# Reading a basic, greasy groove on ferredoxin-thioredoxin reductase

## The site and the starting binder

The target is the catalytic chain of the chloroplast ferredoxin-thioredoxin reductase from green plants, an enzyme that passes electrons from ferredoxin to thioredoxins. The site poses a mixed chemical problem. Lys39, Lys46, Arg53, Arg54, Lys77, Arg110 and Lys113 make it strongly basic, while Ile43, Met44, Phe47, Tyr51, Pro83 and Pro105 offer greasy surface between those charges. A binder has to answer both, placing acids near the lysines and arginines without leaving the hydrophobic patches uncovered.

Every structure here is modelled, and the verdicts rest on computed interface scores, not on measured binding.

Target sequence: MMSMASTTASPFCPSPMPRGRKCTVRVQAGAAGADASDKSLEIMRKFSEQYARRSNTFFCSEKSVTAVVIKGLADHKDQLGAPLCPCRHYDDKAAEVAQGFWNCPCVPMRERKECHCMLFLTPDNDFAGQDQAITLEEIKDATSKI

The binder is a 70-residue, three-helix minibinder.

Starting binder sequence: QKMTFEDFIKMFRQFAELGDEEFREEFEEFLEEFREMFEEFADDEDDEEMLKSMFMVLMEHMMTDYMRRR

In silico complex, binder last:
Amino acid sequence: MMSMASTTASPFCPSPMPRGRKCTVRVQAGAAGADASDKSLEIMRKFSEQYARRSNTFFCSEKSVTAVVIKGLADHKDQLGAPLCPCRHYDDKAAEVAQGFWNCPCVPMRERKECHCMLFLTPDNDFAGQDQAITLEEIKDATSKI
Amino acid sequence: QKMTFEDFIKMFRQFAELGDEEFREEFEEFLEEFREMFEEFADDEDDEEMLKSMFMVLMEHMMTDYMRRR
Repeated sequence: MMSMASTTASPFCPSPMPRGRKCTVRVQAGAAGADASDKSLEIMRKFSEQYARRSNTFFCSEKSVTAVVIKGLADHKDQLGAPLCPCRHYDDKAAEVAQGFWNCPCVPMRERKECHCMLFLTPDNDFAGQDQAITLEEIKDATSKI
Repeated sequence: QKMTFEDFIKMFRQFAELGDEEFREEFEEFLEEFREMFEEFADDEDDEEMLKSMFMVLMEHMMTDYMRRR
């Protein structure tokens, strides 16, 4: 049970730079064979658009990243009751939801605009696009592909 | 529920009156967008509570950015 590795506001993370400079993100699969409900997708989509505007951040230049992350948030909402960050491994997701540190927008994002999912990117980030909007159809198209 | 969403928003409107006109306009735009979202999706208690929590996070962010700009 090592990994309540809550990275609380640490100024240094070991190995901060990802290998392979591409805009990529890993999302943990939700429950096998279950898709997030349309209600949860719309909630997370609209919330993400609002938060991007209010935090002055942009979605990734590769919209499929944005789509996958929003889908992951919606999956977690349906499965756990909260939008736990989909891009991290957790030993006990229910415990993390109760603690709240990694519920989107997570503490690193709220405090330092550090989004580990590449969902909310500051304008100076190499992977930031110019969009703060994404449609439900775009999400479904990007997440229904192989 | 002891406090309605409208009662909850009223407290934050009072707080926004302390800001400048640009902040108040931004705040009212945010409130209208979030009200629409709340009215559309707060069908059950779990979703209502999550939406209020999301509102609090957005509010904190807007307030922090405003204070930093001053």

Helices 2 and 3 of the binder do the touching. In helix 2, Glu33 forms salt bridges with target Arg53 and Arg54, Glu40 pairs with Lys46, and Phe41 lies over Lys39, Glu42, Ile43 and Lys46. In helix 3, Met50, Met54, Val57 and Leu58 cover the greasy surface. This design is the first baseline.

## The arginine pair, Arg53 and Arg54

The first mutant carries Glu29Tyr + Glu33Gly, both in helix 2, and scores far below the baseline, which stays. In the baseline, Glu29 only grazes target Arg54, while Glu33 bridges both arginines. The mutant has no reliably predicted placement on the target, so its new contacts can't be read. Losing the negative charge at position 29 beside Arg54 may contribute, but the two swaps can't be separated.

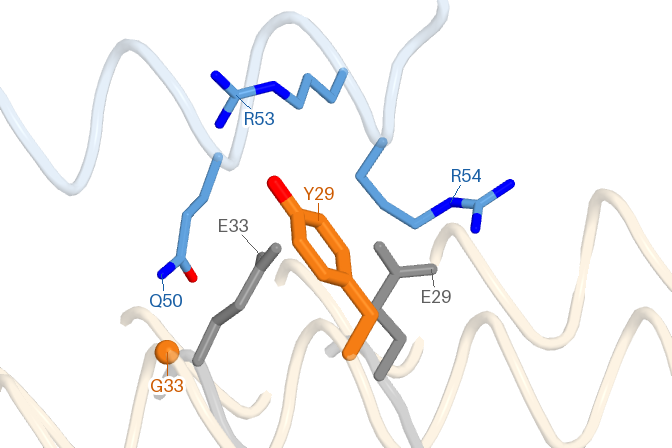
Close-up of Glu29Tyr + Glu33Gly near target Gln50, Arg53 and Arg54, with old side chains gray, new ones orange and target residues blue. Here and below, any dashes link polar atoms that lie close in one sampled model; the discussion ignores those that don't recur across predictions.

## Helix 3 between Gly81 and Tyr51

The next mutant, Asp46Asn + His61Gln, scores above the baseline and replaces it. Asp46 has no lasting contact at the start of helix 3; Asn46 hydrogen-bonds to the backbone of target Gly81. Further along, His61 gives up a hydrogen bond and packing at Tyr51, and Gln61 rests against Arg54 and Ser55 instead. Glu26 also gains a salt bridge with Arg54, while Phe41 loses its packing on Lys46. The new bond at Gly81 is a plausible source of the gain, though the swaps are tested only together.

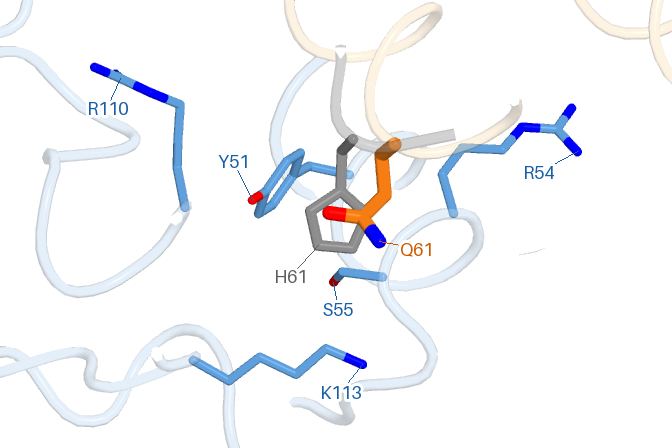
Close-up of His61Gln near target Tyr51, Arg54, Ser55, Arg110 and Lys113.

Leu58Phe + Arg68Lys, both in helix 3, is expected to hurt, and the baseline holds. Leu58 sits against target Phe47, Gln50, Tyr51 and Arg54; Phe58 keeps the first three and loses Arg54. Arg68, uncomfortably near the like-charged Lys113, becomes a lysine with no steady partner. Nearby, Met54 lets go of Ile43 and Val57 of Tyr51, while Gln61 moves from Arg54 to Tyr51. The larger ring at 58 may crowd its neighbors, but the pairing leaves that unproven.

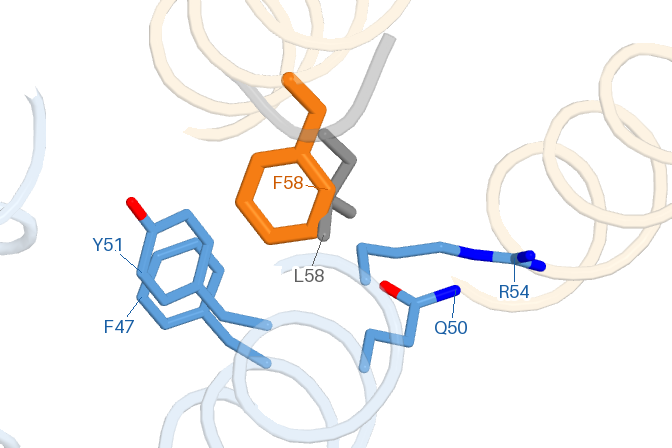
Close-up of Leu58Phe near target Phe47, Gln50, Tyr51 and Arg54.

Leu58Thr, a single swap at the same position, scores above the baseline and becomes the new one. Thr58 touches only Tyr51 and Arg54, giving up Phe47 and Gln50. Around it, Phe30 now packs on Arg54, Met50 reaches Met44, and Gln61 hydrogen-bonds to Tyr51, at the cost of Val57's packing on Tyr51 and Gln61's on Arg54. Because nothing else changes, the gain belongs to this swap. A small, partly polar side chain probably suits this spot better than a bulky greasy one.

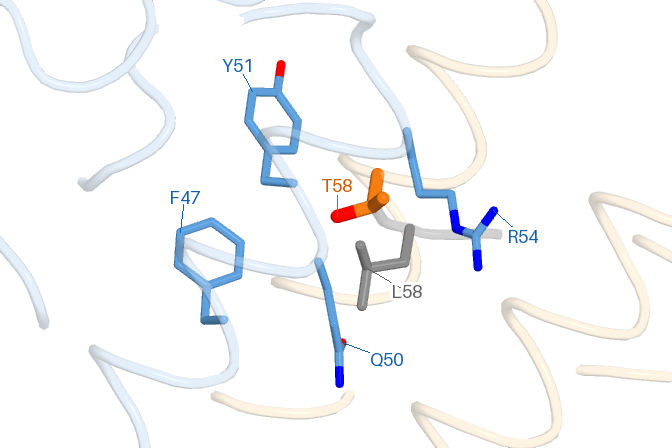
Close-up of Leu58Thr near target Phe47, Gln50, Tyr51 and Arg54.

## The patch around Ile43 and Pro83

Ala16Val + Met50Val scores level with the baseline, which is kept. Position 16, in helix 1, has no steady target contact before or after. Met50, in helix 3, covers target Ile43, Met44, Lys77 and Pro83, whereas Val50 merely brushes Gly81 and Pro83. So much lost contact would suggest a penalty, and the contacts don't explain why none appears.

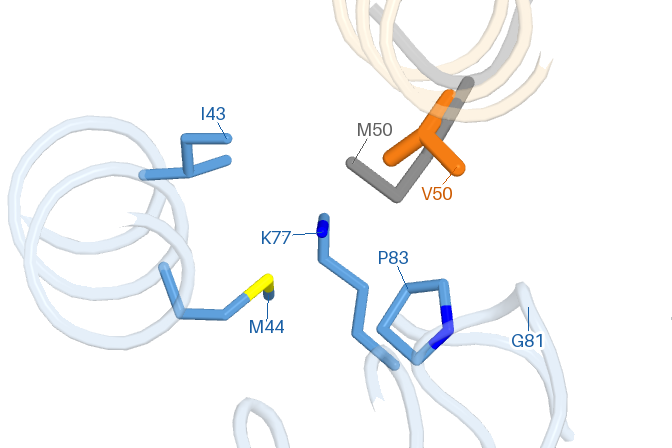
Close-up of Met50Val near target Ile43, Met44, Lys77, Gly81 and Pro83.

## The Lys39 edge

With Glu29Met + Phe41Val, both in helix 2, the predicted score falls far below the baseline, which stays. Glu29 now has a salt bridge with target Arg54, and Met29 leaves only a glancing touch. Phe41 packs on Lys39, Glu42 and Ile43, and its backbone hydrogen-bonds to Lys39; Val41 keeps some packing on Lys39 and Ile43 but loses that bond. Met37 and Met50 also come off Ile43. A lost charge pair and a smaller side chain both fit the drop, in unknown shares.

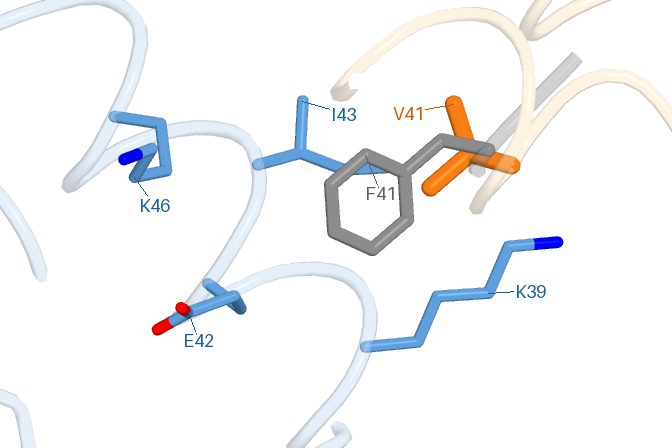
Close-up of Phe41Val near target Lys39, Glu42, Ile43 and Lys46.

## The far end of helix 3 and the outer face of helix 2

Asp65Glu, alone near the end of helix 3, makes no real difference, so the baseline is unchanged. Asp65 forms a salt bridge with target Lys113, and so does Glu65. The same negative charge on a slightly longer side chain apparently does the same job.

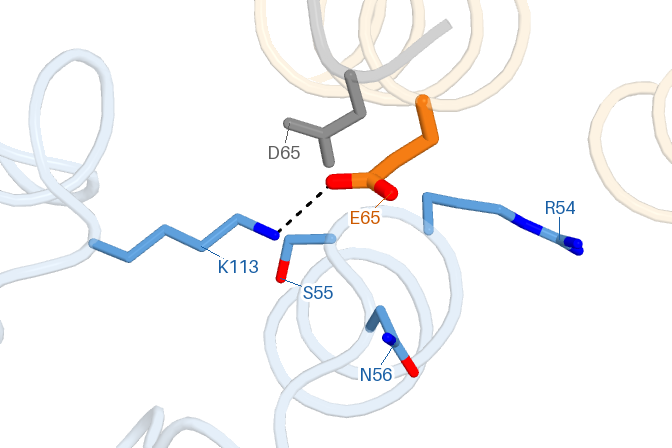
Close-up of Asp65Glu near target Arg54, Ser55, Asn56 and Lys113.

Glu25Arg, at the start of helix 2, is also expected to be neutral, and it isn't carried forward. Neither side chain has a steady contact with the target. Even a reversed charge seems to matter little this far from the interface.

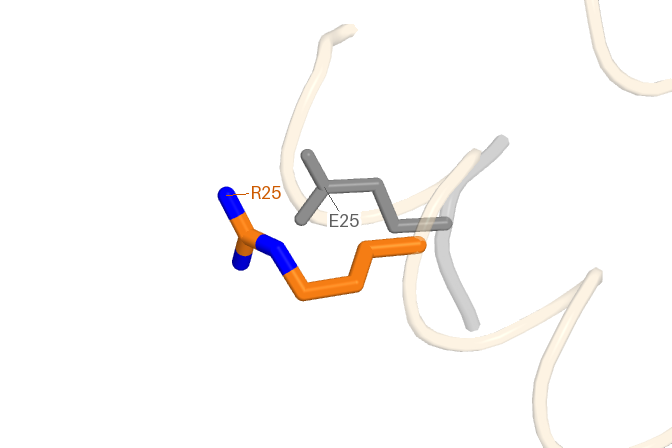
Close-up of Glu25Arg, with no target residue close enough to be drawn.

## Helix 2 against Lys39 and Lys46

Phe41Pro + Arg68Ile scores far below the baseline, which remains in place. Pro41 barely reaches target Lys39, losing both the packing and the backbone hydrogen bond of Phe41. Asp43 loses its salt bridge with Lys39, and Met37 and Met50 lose Ile43. At position 68, a faint touch on Glu111 disappears. Proline tends to disrupt helices, which may explain much of the damage, although Arg68Ile can't be excluded.

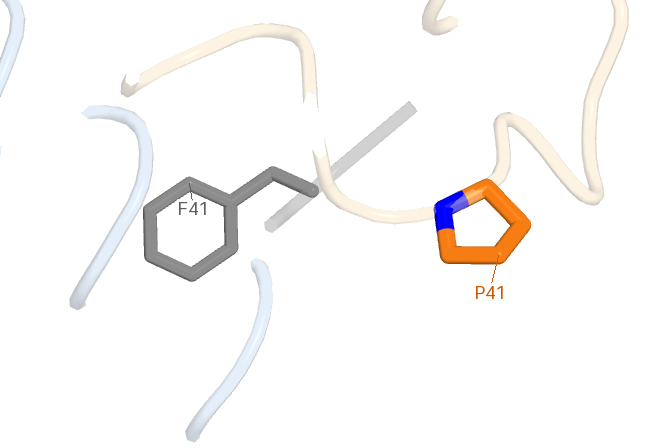
Close-up of Phe41Pro, with the old binder laid onto the new pose and no target residue close enough to be drawn.

Glu40Asp + Arg68His comes out about even, and the baseline stays. Glu40 holds a salt bridge with target Lys46 from helix 2; the shorter Asp40 has no steady contact, and neither does His68. The modelled salt bridge may therefore be worth little, unless the other swap offsets its loss.

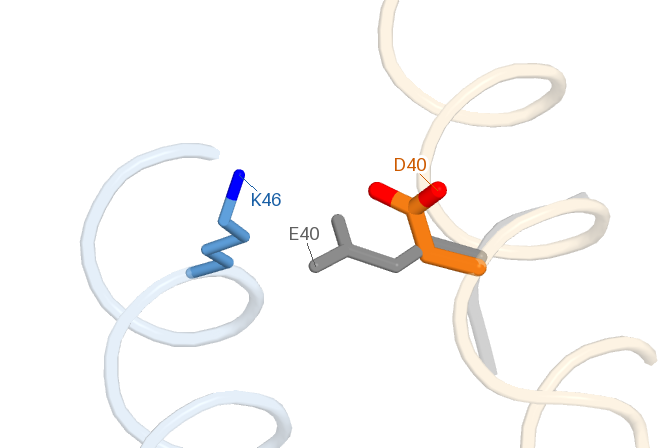
Close-up of Glu40Asp near target Lys46.

Glu33Pro + Phe41Tyr scores much the same as the baseline and isn't adopted. Pro33 loses the salt bridges with target Arg53 and Arg54 and packs on Gln50. Tyr41 keeps all of Phe41's contacts, including the backbone bond to Lys39, and adds a hydrogen bond to Lys46. A cost at 33 and a benefit at 41 could be canceling out, but this mutant alone can't show it.

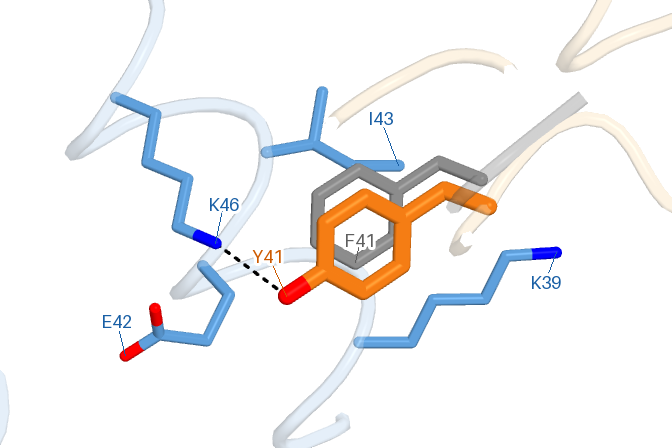
Close-up of Phe41Tyr near target Lys39, Glu42, Ile43 and Lys46.

Leu31Ala + Phe41Tyr is expected to help, and it becomes the new baseline. Position 31 in helix 2 touches nothing on the target in either form. Tyr41 again preserves the packing on Lys39, Glu42 and Ile43 and the backbone bond to Lys39, this time without the bond to Lys46. The listed contacts are unchanged, so they don't explain the gain or say which swap provides it.

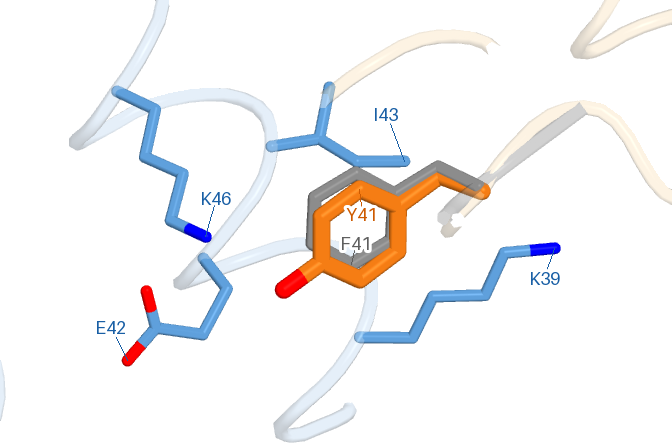
Close-up of Phe41Tyr near target Lys39, Glu42, Ile43 and Lys46.

## Pro105, Arg110 and the return to Lys39

Val57Ile, a lone swap in helix 3, leaves the score essentially where it was, and the baseline stands. Both side chains pack on target Pro105 and Arg110. They are similar greasy shapes, which fits the even result; a new salt bridge between Asp44 and Lys39 brings no visible benefit.

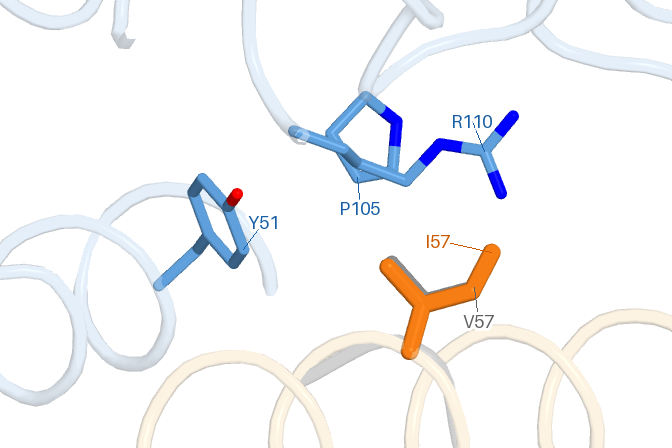
Close-up of Val57Ile near target Tyr51, Pro105 and Arg110.

Glu29Leu + Tyr41Thr scores below the baseline and is dropped. Leu29 loses the salt bridge with target Arg54. Thr41 still packs on Lys39 and Ile43, but Glu42 and the backbone bond to Lys39 are gone. Met50 leaves Ile43 as Met54 picks up Pro83. Losing the charge at 29 and the aromatic ring at 41 would both be reasonable causes.

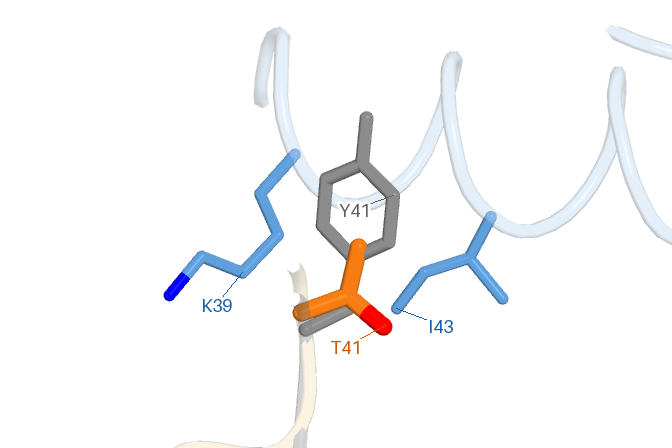
Close-up of Tyr41Thr near target Lys39 and Ile43, with the old binder laid onto the new pose.

Phe8Ile + Glu40Asp scores above the baseline and takes its place. Position 8, in helix 1, has no steady target contact before or after, and Asp40 once more gives up the salt bridge with target Lys46. Nothing at the interface accounts for the improvement, and the swaps aren't separated.

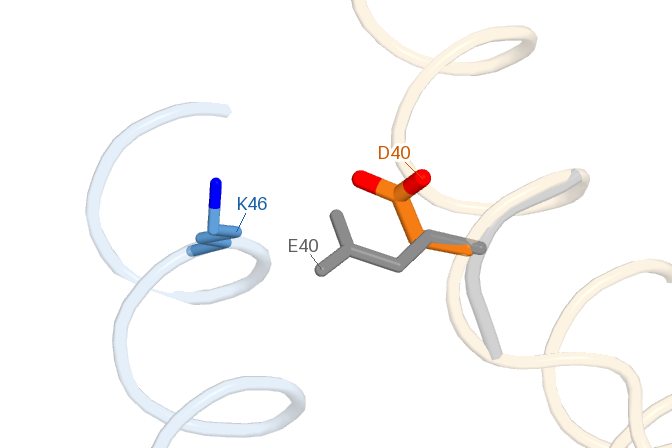
Close-up of Glu40Asp near target Lys46.

## Arg54 and the Gly81 loop

Phe30His + Asn46Asp is expected to hurt badly, so the baseline is retained. His30, in helix 2, still packs on target Arg54, as Phe30 does. Asp46 loses the hydrogen bond to the Gly81 backbone and the packing there. Losing that bond is a reasonable suspect, but the change at 30 may matter too.

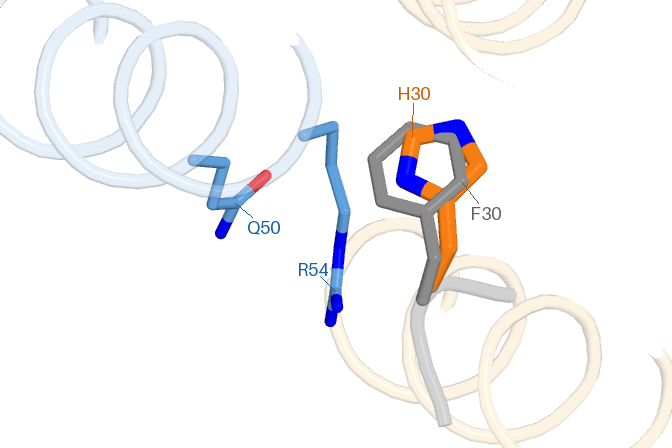
Close-up of Phe30His near target Gln50 and Arg54.

## The complete interface

The best design is therefore the Phe8Ile + Glu40Asp mutant, with the earlier gains built in. It is predicted to be far better than the starting binder, with a confidently modelled interface.

Final binder sequence: QKMTFEDIIKMFRQFAELGDEEFREEFEEFAEEFREMFEDYADDENDEEMLKSMFMVTMEQMMTDYMRRR

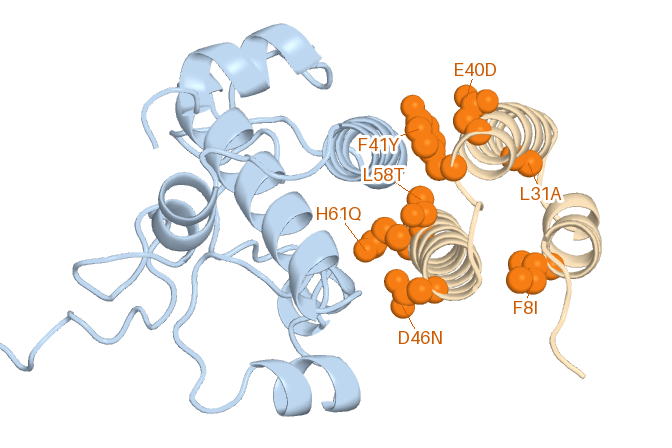
The whole final complex, with the target pale blue, the binder pale orange and the side chains that differ from the start shown as orange spheres.

## What this target wants from a binder

The predictions favor acids facing the basic rim. Glu29 opposite target Arg54 looks worth keeping: tyrosine, methionine and leucine there all appear in losing mutants, though never alone. At 65, either acid serves Lys113. Not every salt bridge seems essential, since mutants without the one from Glu40 hold level or improve, and Glu33Pro is tolerated alongside Phe41Tyr.

Position 41 favors an aromatic ring over Lys39, Glu42 and Ile43. Valine, proline and threonine all come with losses, while tyrosine appears in one neutral and one improved mutant; each of these has a companion swap. Position 58 gives the clearest lesson: threonine beats leucine beside Tyr51 and Arg54, and the larger phenylalanine appears in a losing pair.

At 46, neutral asparagine, bonded to the Gly81 backbone, is favored over aspartate, with the caveat that both tests include a second swap. Position 57 accepts valine or isoleucine against Pro105 and Arg110. Above all, the predictions advise against stripping charge beside Arg54, losing the ring at 41, or adding bulk at 58.